Client: What does the starting design look like, and how does it sit? The target is the Caulobacter toxin ParE1, and the binder is a nanobody.

Target sequence: MKPYRLSRRAKADLDDIWTYSEQRWGVEQAADYARELQATIEMIAEHPGMGQPDENLRAGYRRCASGSHVVFYRVGVRVEIIRVLHQSMNARAHLG

Starting nanobody: EVQLVESGGGLVQAGGSLRLSCVASGIIISKHLMAWYRQPPGNERDWVATIQGGNTNYADSVKGRFTVSRDNAKNTLYLQMNSLEPEDTATYYCWDERSKIWGQGTLVTVSS

Predicted starting complex, target first:
Amino acid sequence: MKPYRLSRRAKADLDDIWTYSEQRWGVEQAADYARELQATIEMIAEHPGMGQPDENLRAGYRRCASGSHVVFYRVGVRVEIIRVLHQSMNARAHLG
Amino acid sequence: EVQLVESGGGLVQAGGSLRLSCVASGIIISKHLMAWYRQPPGNERDWVATIQGGNTNYADSVKGRFTVSRDNAKNTLYLQMNSLEPEDTATYYCWDERSKIWGQGTLVTVSS
């Protein structure tokens, strides 16, 4: 059993990041970037307090940067990864 | 062979500062997720700080007092510890997420 859950949207976010990265920079750089994201997600699951609270975005949400993306999550019985959005994106618009 | 060697620990008065170093060999740490952990006497190992690329994160108990950084030319991870308190007394370990290797630890004792 994994120590965290990926929401359906977060899984799609990760798939889109992979597709974009592979097309732009090739498979080796995409794999390195995906590993960076995965490492951050696993650390969040082990240490849920690692990220910053983001109460202004939504109550109970936290965020943690990884590369050019931001991992949005909340802590319940398990950590739930809500979205993985590019740092340039408007988080409020994409969480709605 | 991948090795991490911590140094810089010692005895310091409360309110003082120390800088810990973790020299890596057998790997290049510049893009790795690296972390500092500490184990207080008689307690479990606790997460202290994480660095990955330009992103750093800290446990609440050390925010504003500790700074993790990396010197890529020296393949070395640092932990600058300021405003030390007796509760910071612990063996400090560096850890590389990619290789799952721990250092041997360096002891920090903060006297009141």
């Amino acid at each position: 059993m994994k120590p965290y859950r990926l929401s359906r949207r977060a899984k799609a976010d990760l798939d889109d990041i992979w597709t974009y990265s592979e097309q732009r920079w090739g498979v080796e750089q995409a794999a390195d970037y995906a590993r960076e994201l995965q490492a951050t997600i696993e650390m969040i699951a082990e240490h849920p307090g690692m990220g910053q609270p983001d109460e202004n975005l939504r109550a109970g949400y936290r965020r943690c940067a990884s590369g050019s993306h931001v991992v949005f999550y909340r802590v319940g019985v398990r950590v739930e990864i809500i979205r993985v959005l590019h740092q340039s994106m408007n988080a409020r618009a994409h969480l709605g | 062979e991948v090795q991490l060697v911590e140094s810089g620990g010692g005895l310091v008065q409360a309110g003082g500062s120390l800088r810990l170093s973790c020299v890596a060999s057998g790997i290049i740490i510049s893009k790795h997720l690296m972390a500092w952990y500490r184990q207080p006497p008689g307690n479990e190992r606790d997460w202290v700080a994480t660095i990955q690329g330009g992103n750093t994160n800290y446990a609440d108990s050390v925010k504003g007092r500790f700074t993790v950084s990396r010197d890529n030319a020296k393949n070395t991870l640092y932990l600058q510890m300021n405003s030390l308190e007796p509760e910071d007394t612990a063996t400090y370990y560096c850890w590389d997420e990619r290789s799952k290797i721990w250092g041997q630890g360096t002891l920090v004792t903060v006297s009141s």

Consultant: Every structure and change in binding here is computed, not measured. Numbering runs sequentially along each chain, without an antibody scheme.

The binder's Leu33, in CDR1, rests against a target helix at Ala39 and Met43. In CDR2, Gln52 hydrogen-bonds to the target's Thr40 and Glu36 backbone, Asn55 meets its Ala65, and Asn57 its Met50. In CDR3, Trp95 touches the target's Met43, Glu97 forms a salt bridge with its Arg35, and Arg98 lies beside that same arginine. Framework residues Tyr37 and Trp47 engage the target's His47. This design is the current lead until a variant beats it.

Client: In the first round, is p.Lys31Tyr/p.Asn55Ile/p.Glu97Asp predicted to be the better binder?

Consultant: No, predicted far worse, with no reliable placement on the target. CDR1's Lys31 only grazes the target's Glu36 in the current lead. The shorter Asp97 might struggle to reach the target's Arg35, but the three edits cannot be separated.

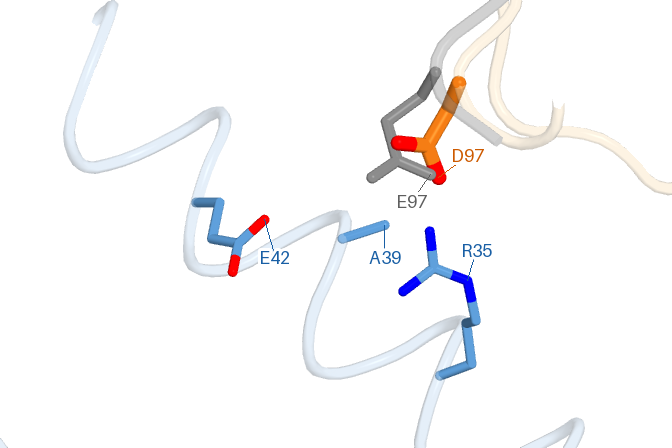
p.Glu97Asp overlaid on the earlier pose, with the old side chain gray, the new orange, and target residues Arg35, Ala39 and Glu42 blue. Here and below, any dashes link polar atoms that lie close in one sampled model; the text goes by what most predictions agree on, which may be fewer bonds.

Client: Describe the predicted binding consequence of p.Leu33Ile/p.Asn55Arg/p.Arg98Ile.

Consultant: Decline, and a large one. No dependable pose emerges. Isoleucine branches closer to the backbone than leucine, which could disturb the fit against the target's Ala39 and Met43, though two charge changes accompany it.

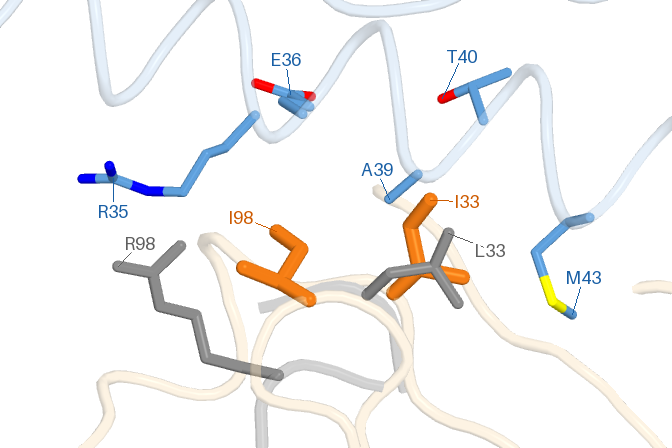
p.Leu33Ile and p.Arg98Ile near target Arg35, Ala39 and Met43.

Client: Would p.Lys31Arg/p.Asn55Phe/p.Arg98Lys be expected to mature affinity?

Consultant: No, it sharply erodes predicted affinity. Both positive charges are kept, and a ring replaces the amide facing the target's Ala65. Without a credible pose, the contacts offer no explanation.

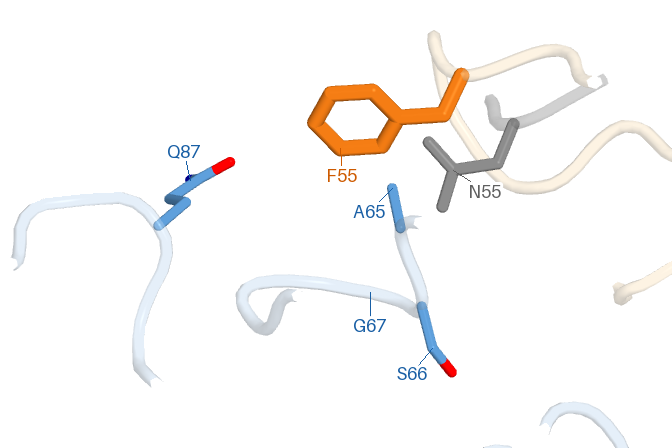
p.Asn55Phe near target Ala65, Ser66 and Gly67.

Client: Is the target predicted to be bound less tightly after p.Leu33Phe/p.Glu97Ala/p.Arg98Tyr?

Consultant: Yes, much less tightly. Phe33 adds contact with the target's Thr40 and Tyr98 lies against its Glu36, but Ala97 gives up the salt bridge to its Arg35. That loss or the extra bulk could be responsible.

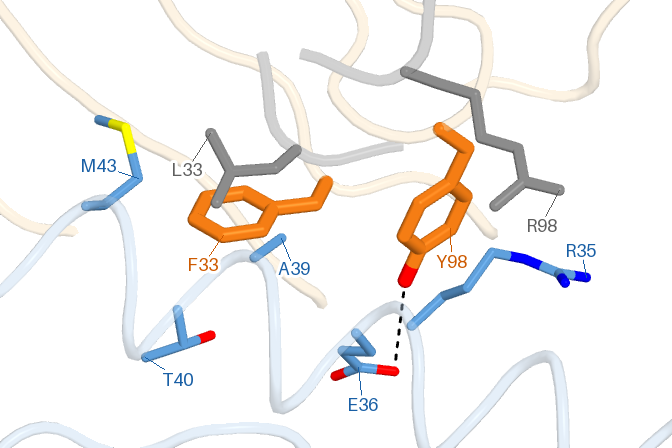
p.Leu33Phe and p.Arg98Tyr near target Glu36, Ala39, Thr40 and Met43.

Client: Is p.Glu97Leu alone predicted to bind better?

Consultant: No, far worse, and its position becomes uncertain. Leucine removes a like charge near the target's Glu42 but cannot pair with its Arg35, suggesting that the salt bridge matters to the starting design.

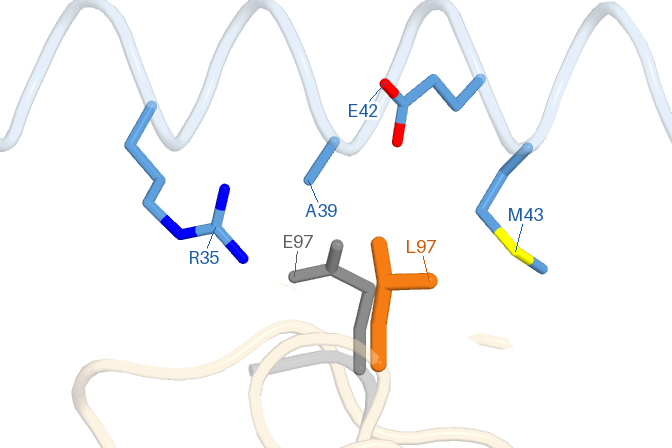
p.Glu97Leu overlaid on the earlier pose, near target Arg35, Ala39 and Glu42.

Client: What is predicted for p.Gln52Asn?

Consultant: Improvement, and this becomes the current lead. Asn52 keeps the hydrogen bonds to the target's Thr40 and Glu36 backbone. The unchanged contacts don't explain the gain, though a shorter amide may have less flexibility to give up on binding.

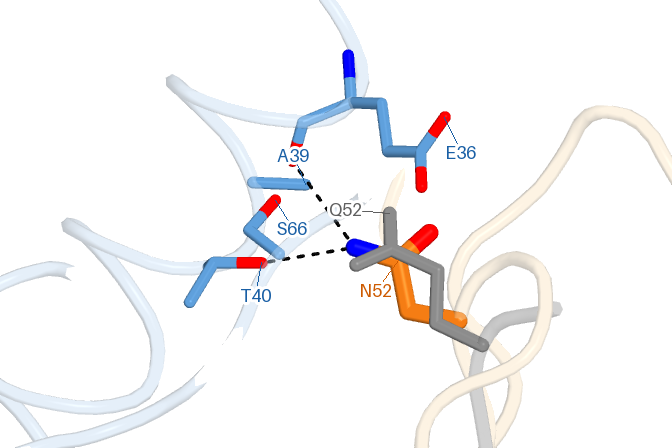
p.Gln52Asn near target Glu36, Thr40 and Ser66.

Client: Does p.Asn55Tyr/p.Asn57Phe/p.Arg98Gln count as affinity-maturing in the predictions?

Consultant: Yes, it matures predicted affinity, and all three edits carry forward. Tyr55 extends from the target's Ala65 across Ser66 and Gly67, hydrogen-bonding to the Gly67 backbone. Phe57 covers the target's Cys64 as well as Met50, which the binder's Thr50 now touches too. Gln98 stays against the target's Arg35 without repeating its charge. Broader packing and less repulsion are both plausible, but this round cannot divide the credit.

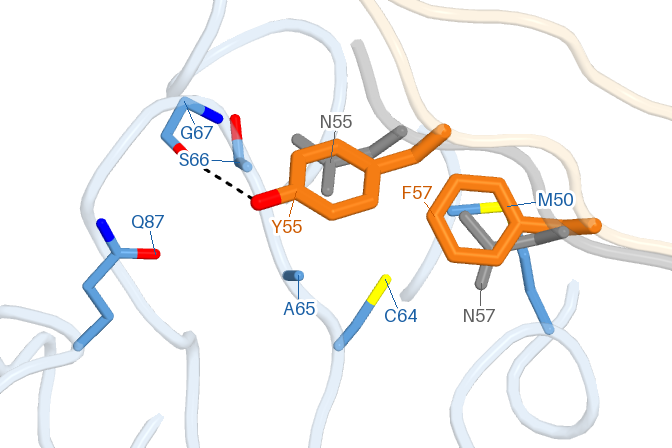
p.Asn55Tyr and p.Asn57Phe near target Met50, Cys64, Ala65, Ser66 and Gly67.

Client: Is a looser hold expected after p.Leu33Met?

Consultant: Yes, predicted binding is less tight. Met33 reaches the target's Thr40 and Met50 besides Ala39 and Met43. Meanwhile the binder's Glu97 replaces Trp95 against Met43, and Gln98 slips off the target's Arg35. The longer side chain may fit less snugly despite touching more.

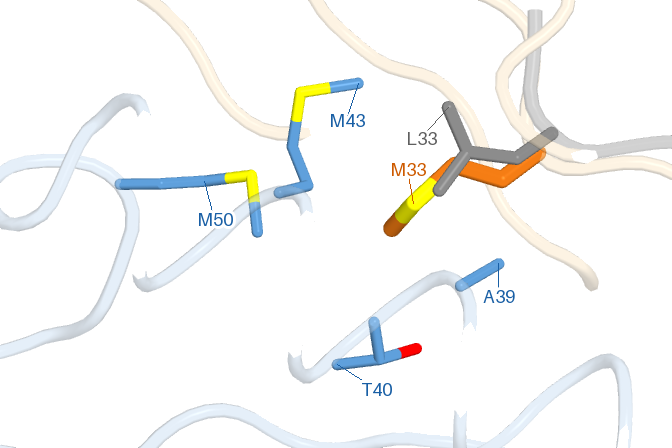
p.Leu33Met near target Ala39, Thr40, Met43 and Met50.

Client: Is the p.Ser99Asn variant predicted to be the better binder?

Consultant: Yes, predicted better, so it is the current lead. Neither residue at this CDR3 position makes lasting contact with the target, so the effect may come through loop shape. The neighbors shift as they do with Met33, Glu97 gaining the target's Met43 while Trp95 and Gln98 lose contacts, so that shift alone explains neither outcome.

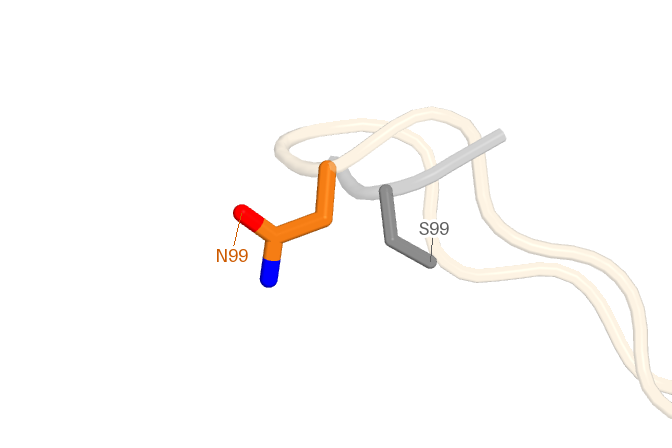
p.Ser99Asn, with no target residue close enough to be drawn.

Client: Give me a word for the predicted effect of p.Asn52Leu.

Consultant: Decline, a steep one, with no settled pose. In the current lead, Asn52 hydrogen-bonds to the target's Thr40 and Ser66. Leucine is similar in size but cannot make those bonds, so polarity probably matters here.

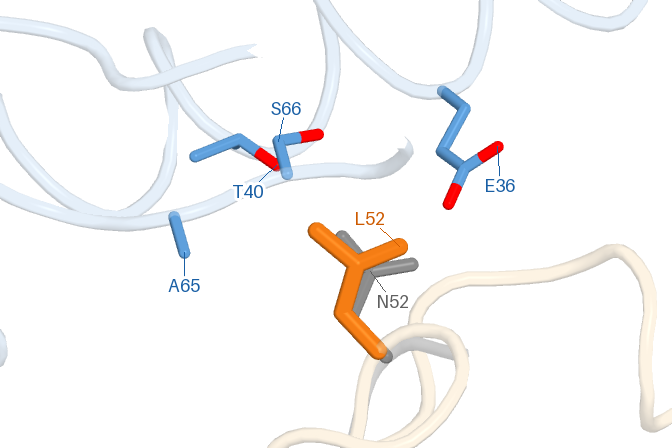
p.Asn52Leu overlaid on the earlier pose, near target Glu36, Thr40 and Ser66.

Client: Would p.Leu33Phe/p.Thr50Lys/p.Gln98Arg be expected to raise affinity?

Consultant: No, predicted affinity falls heavily, and the binder cannot be placed reliably. Lys50 puts a long, charged side chain where CDR2's threonine meets the target's nonpolar Met50. Arg98 restores a positive charge near the target's Arg35, and Phe33 adds bulk. Any could contribute.

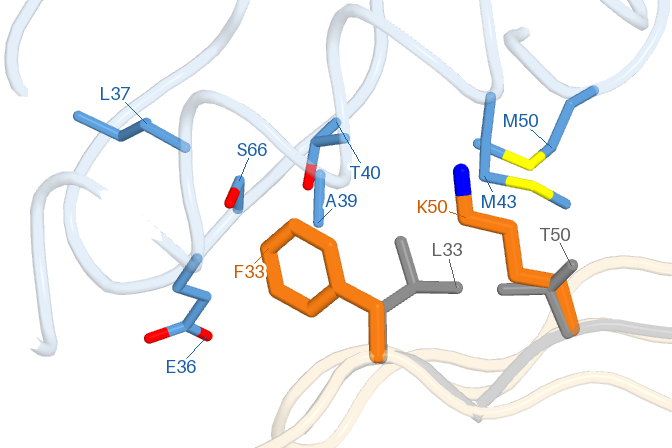
p.Leu33Phe and p.Thr50Lys overlaid on the earlier pose, near target Ala39, Met43 and Met50.

Client: With only p.Leu33Phe, is the target predicted to be held less tightly?

Consultant: Yes, far less tightly. The ring keeps leucine's partners and adds the target's Thr40 and Met50, just as methionine does. I infer that this space suits leucine's shape and that larger side chains crowd it.

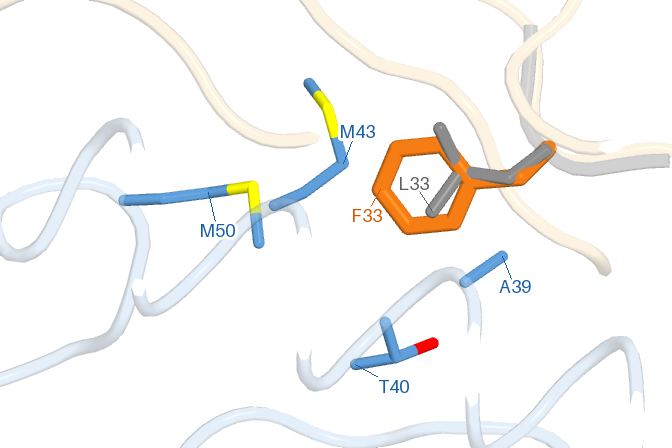
p.Leu33Phe near target Ala39, Thr40, Met43 and Met50.

Client: Does the reversion p.Tyr55Asn give a better predicted binder?

Consultant: No, predicted worse. Asn55 retains only the target's Ala65, losing Ser66, Gly67 and the backbone hydrogen bond. This isolates Tyr55 as a contributor, probably through its reach along that strand and loop.

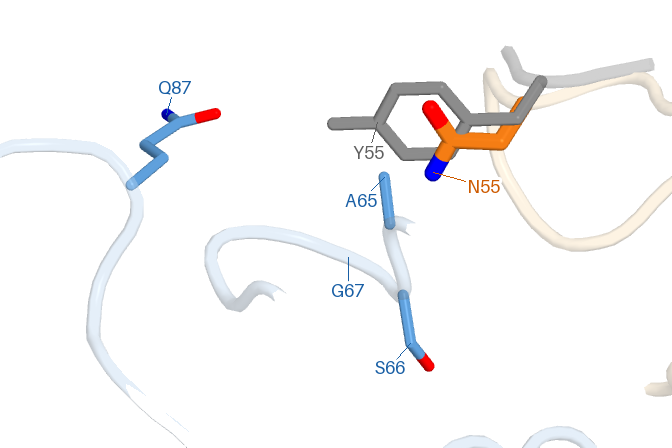
p.Tyr55Asn near target Ala65, Ser66 and Gly67.

Client: What verdict describes the prediction for p.Leu33Tyr/p.Tyr55Lys/p.Phe57Tyr?

Consultant: Decline, and a severe one, leaving no trustworthy pose. Tyr33 brings a ring to the target's Ala39 and Met43, position 55 loses the ring that covers the target's Ser66 and Gly67, and 57 gains a hydroxyl. Their shares are unknown.

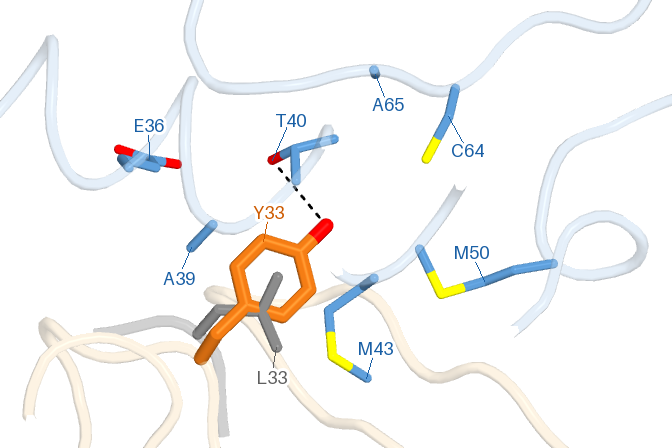
p.Leu33Tyr near target Ala39, Thr40, Met43 and Met50.

Client: Is p.Ala35Val a predicted affinity-maturing change?

Consultant: No, predicted affinity stays about flat, and the current lead stands. At this CDR1 position alanine just brushes the target's Met43, while valine sits against it, and the binder's Leu33 gains the target's Thr40. There seems to be room, but little reward for filling it.

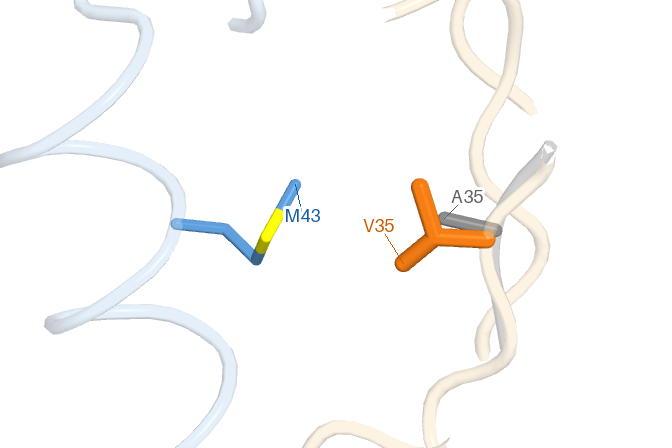
p.Ala35Val beside target Met43.

Client: Is binding expected to be less tight after p.Tyr55Lys alone?

Consultant: Yes, predicted much less tight. Lys55 touches only the target's Ala65, and a regained hydrogen bond from the binder's Asn52 to the target's Glu36 backbone does not compensate. Asn55 loses the same contacts at less cost, so lysine's charge or flexibility may be an extra burden.

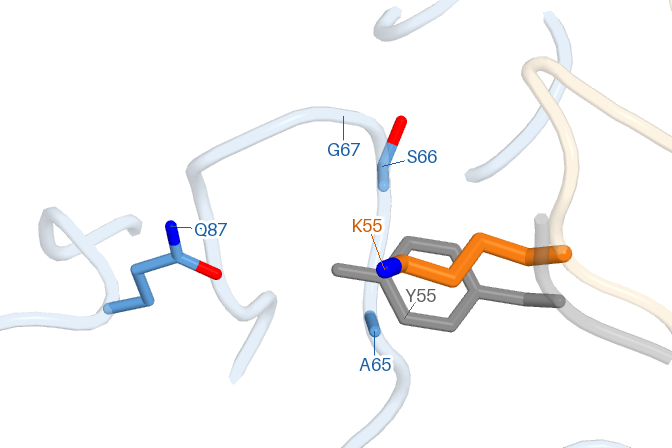
p.Tyr55Lys near target Ala65, Ser66 and Gly67.

Client: Is p.Met34Leu/p.Phe57Tyr/p.Glu97Lys predicted to bind better?

Consultant: No, predicted worse. Tyr57 keeps its packing and adds a hydrogen bond to the target's Ala65 backbone. Lys97 turns a like-charge encounter into salt bridges with the target's Glu42 and Glu46, but the binder's Lys100 loses its own bridge to Glu42. The lysines may compete, or CDR1's Leu34 may alter the fold, since position 34 has no stable target contact either way. No edit is isolated.

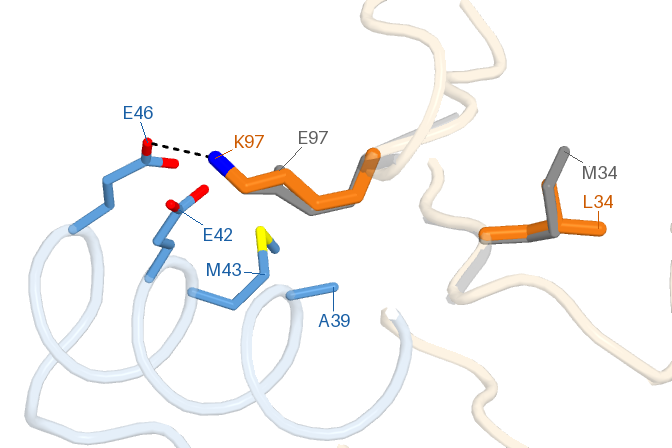
p.Glu97Lys and p.Met34Leu, with target Glu42, Met43 and Glu46.

Client: And the predicted consequence of p.Phe57Leu?

Consultant: Decline, a large one, with no convincing pose. Phe57 covers the target's Met50 and Cys64, and aromatic rings often sit well against sulfur-containing side chains. Leucine is also nonpolar, so the ring's size or flat face probably matters.

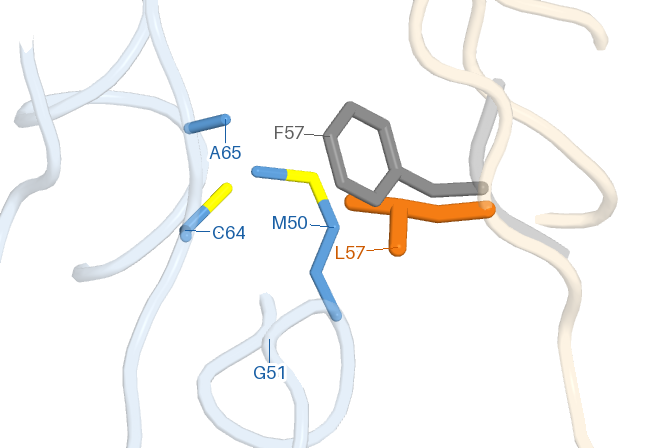
p.Phe57Leu near target Met50, Cys64 and Ala65.

Client: Would p.Leu33Arg be expected to mature affinity?

Consultant: No, it greatly erodes predicted affinity, and no firm placement remains. Arginine would bring both length and charge to the nonpolar patch at the target's Ala39 and Met43, a likely mismatch.

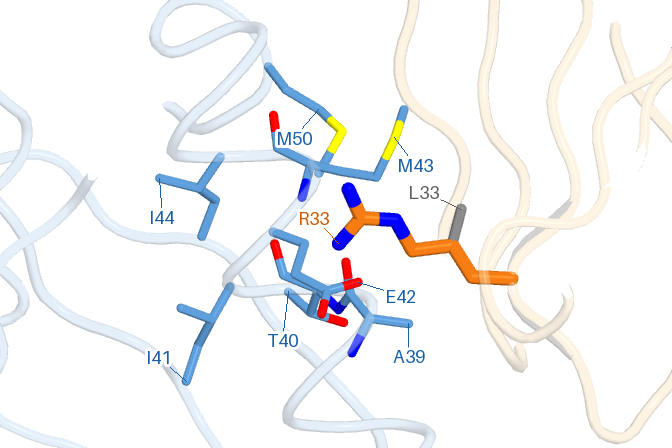
p.Leu33Arg overlaid on the earlier pose, near target Ala39, Thr40 and Met43.

Client: Which design comes out best overall?

Consultant: The one carrying p.Gln52Asn/p.Asn55Tyr/p.Asn57Phe/p.Arg98Gln/p.Ser99Asn. It is predicted to bind far better than the start, with a confidently modelled interface.

Final nanobody: EVQLVESGGGLVQAGGSLRLSCVASGIIISKHLMAWYRQPPGNERDWVATINGGYTFYADSVKGRFTVSRDNAKNTLYLQMNSLEPEDTATYYCWDEQNKIWGQGTLVTVSS

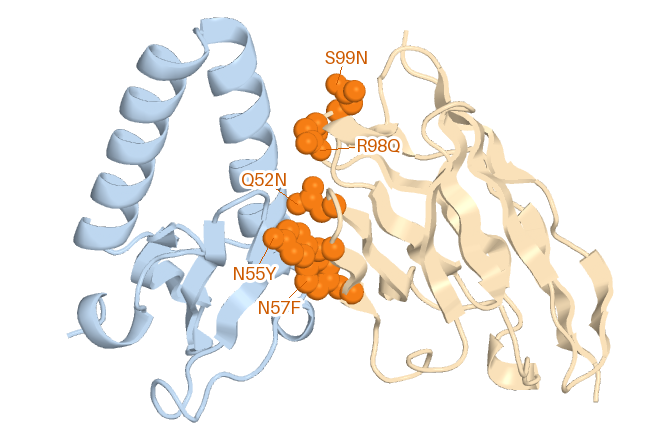
The whole final complex, with the target pale blue, the binder pale orange, and side chains that differ from the start as orange spheres.

Client: So what does this target want from a binder?

Consultant: The predictions favor leucine at binder position 33 against the target's Ala39 and Met43, and a short amide at 52 for its Thr40 and Ser66. They favor tyrosine at 55, spanning the target's Ala65 to Gly67, and phenylalanine at 57 over its Met50 and Cys64. Asn99 helps, apparently indirectly, while Gln98 is never tested alone.

Around that core, the binder's Tyr37, Trp47 and Thr50 engage the target's His47 and Met50, and its Lys31 and Lys100 pair with the target's Asp32 and Glu42, respectively. Glu97 ends up against the target's Ala39 and Met43 without its original salt bridge, yet no variant replacing it does better.

The predictions argue against bulk or charge at 33, leucine at 52 or 57, and lysine at 55. Extra contacts alone are a poor guide, since several variants gain them and are still predicted to bind less well.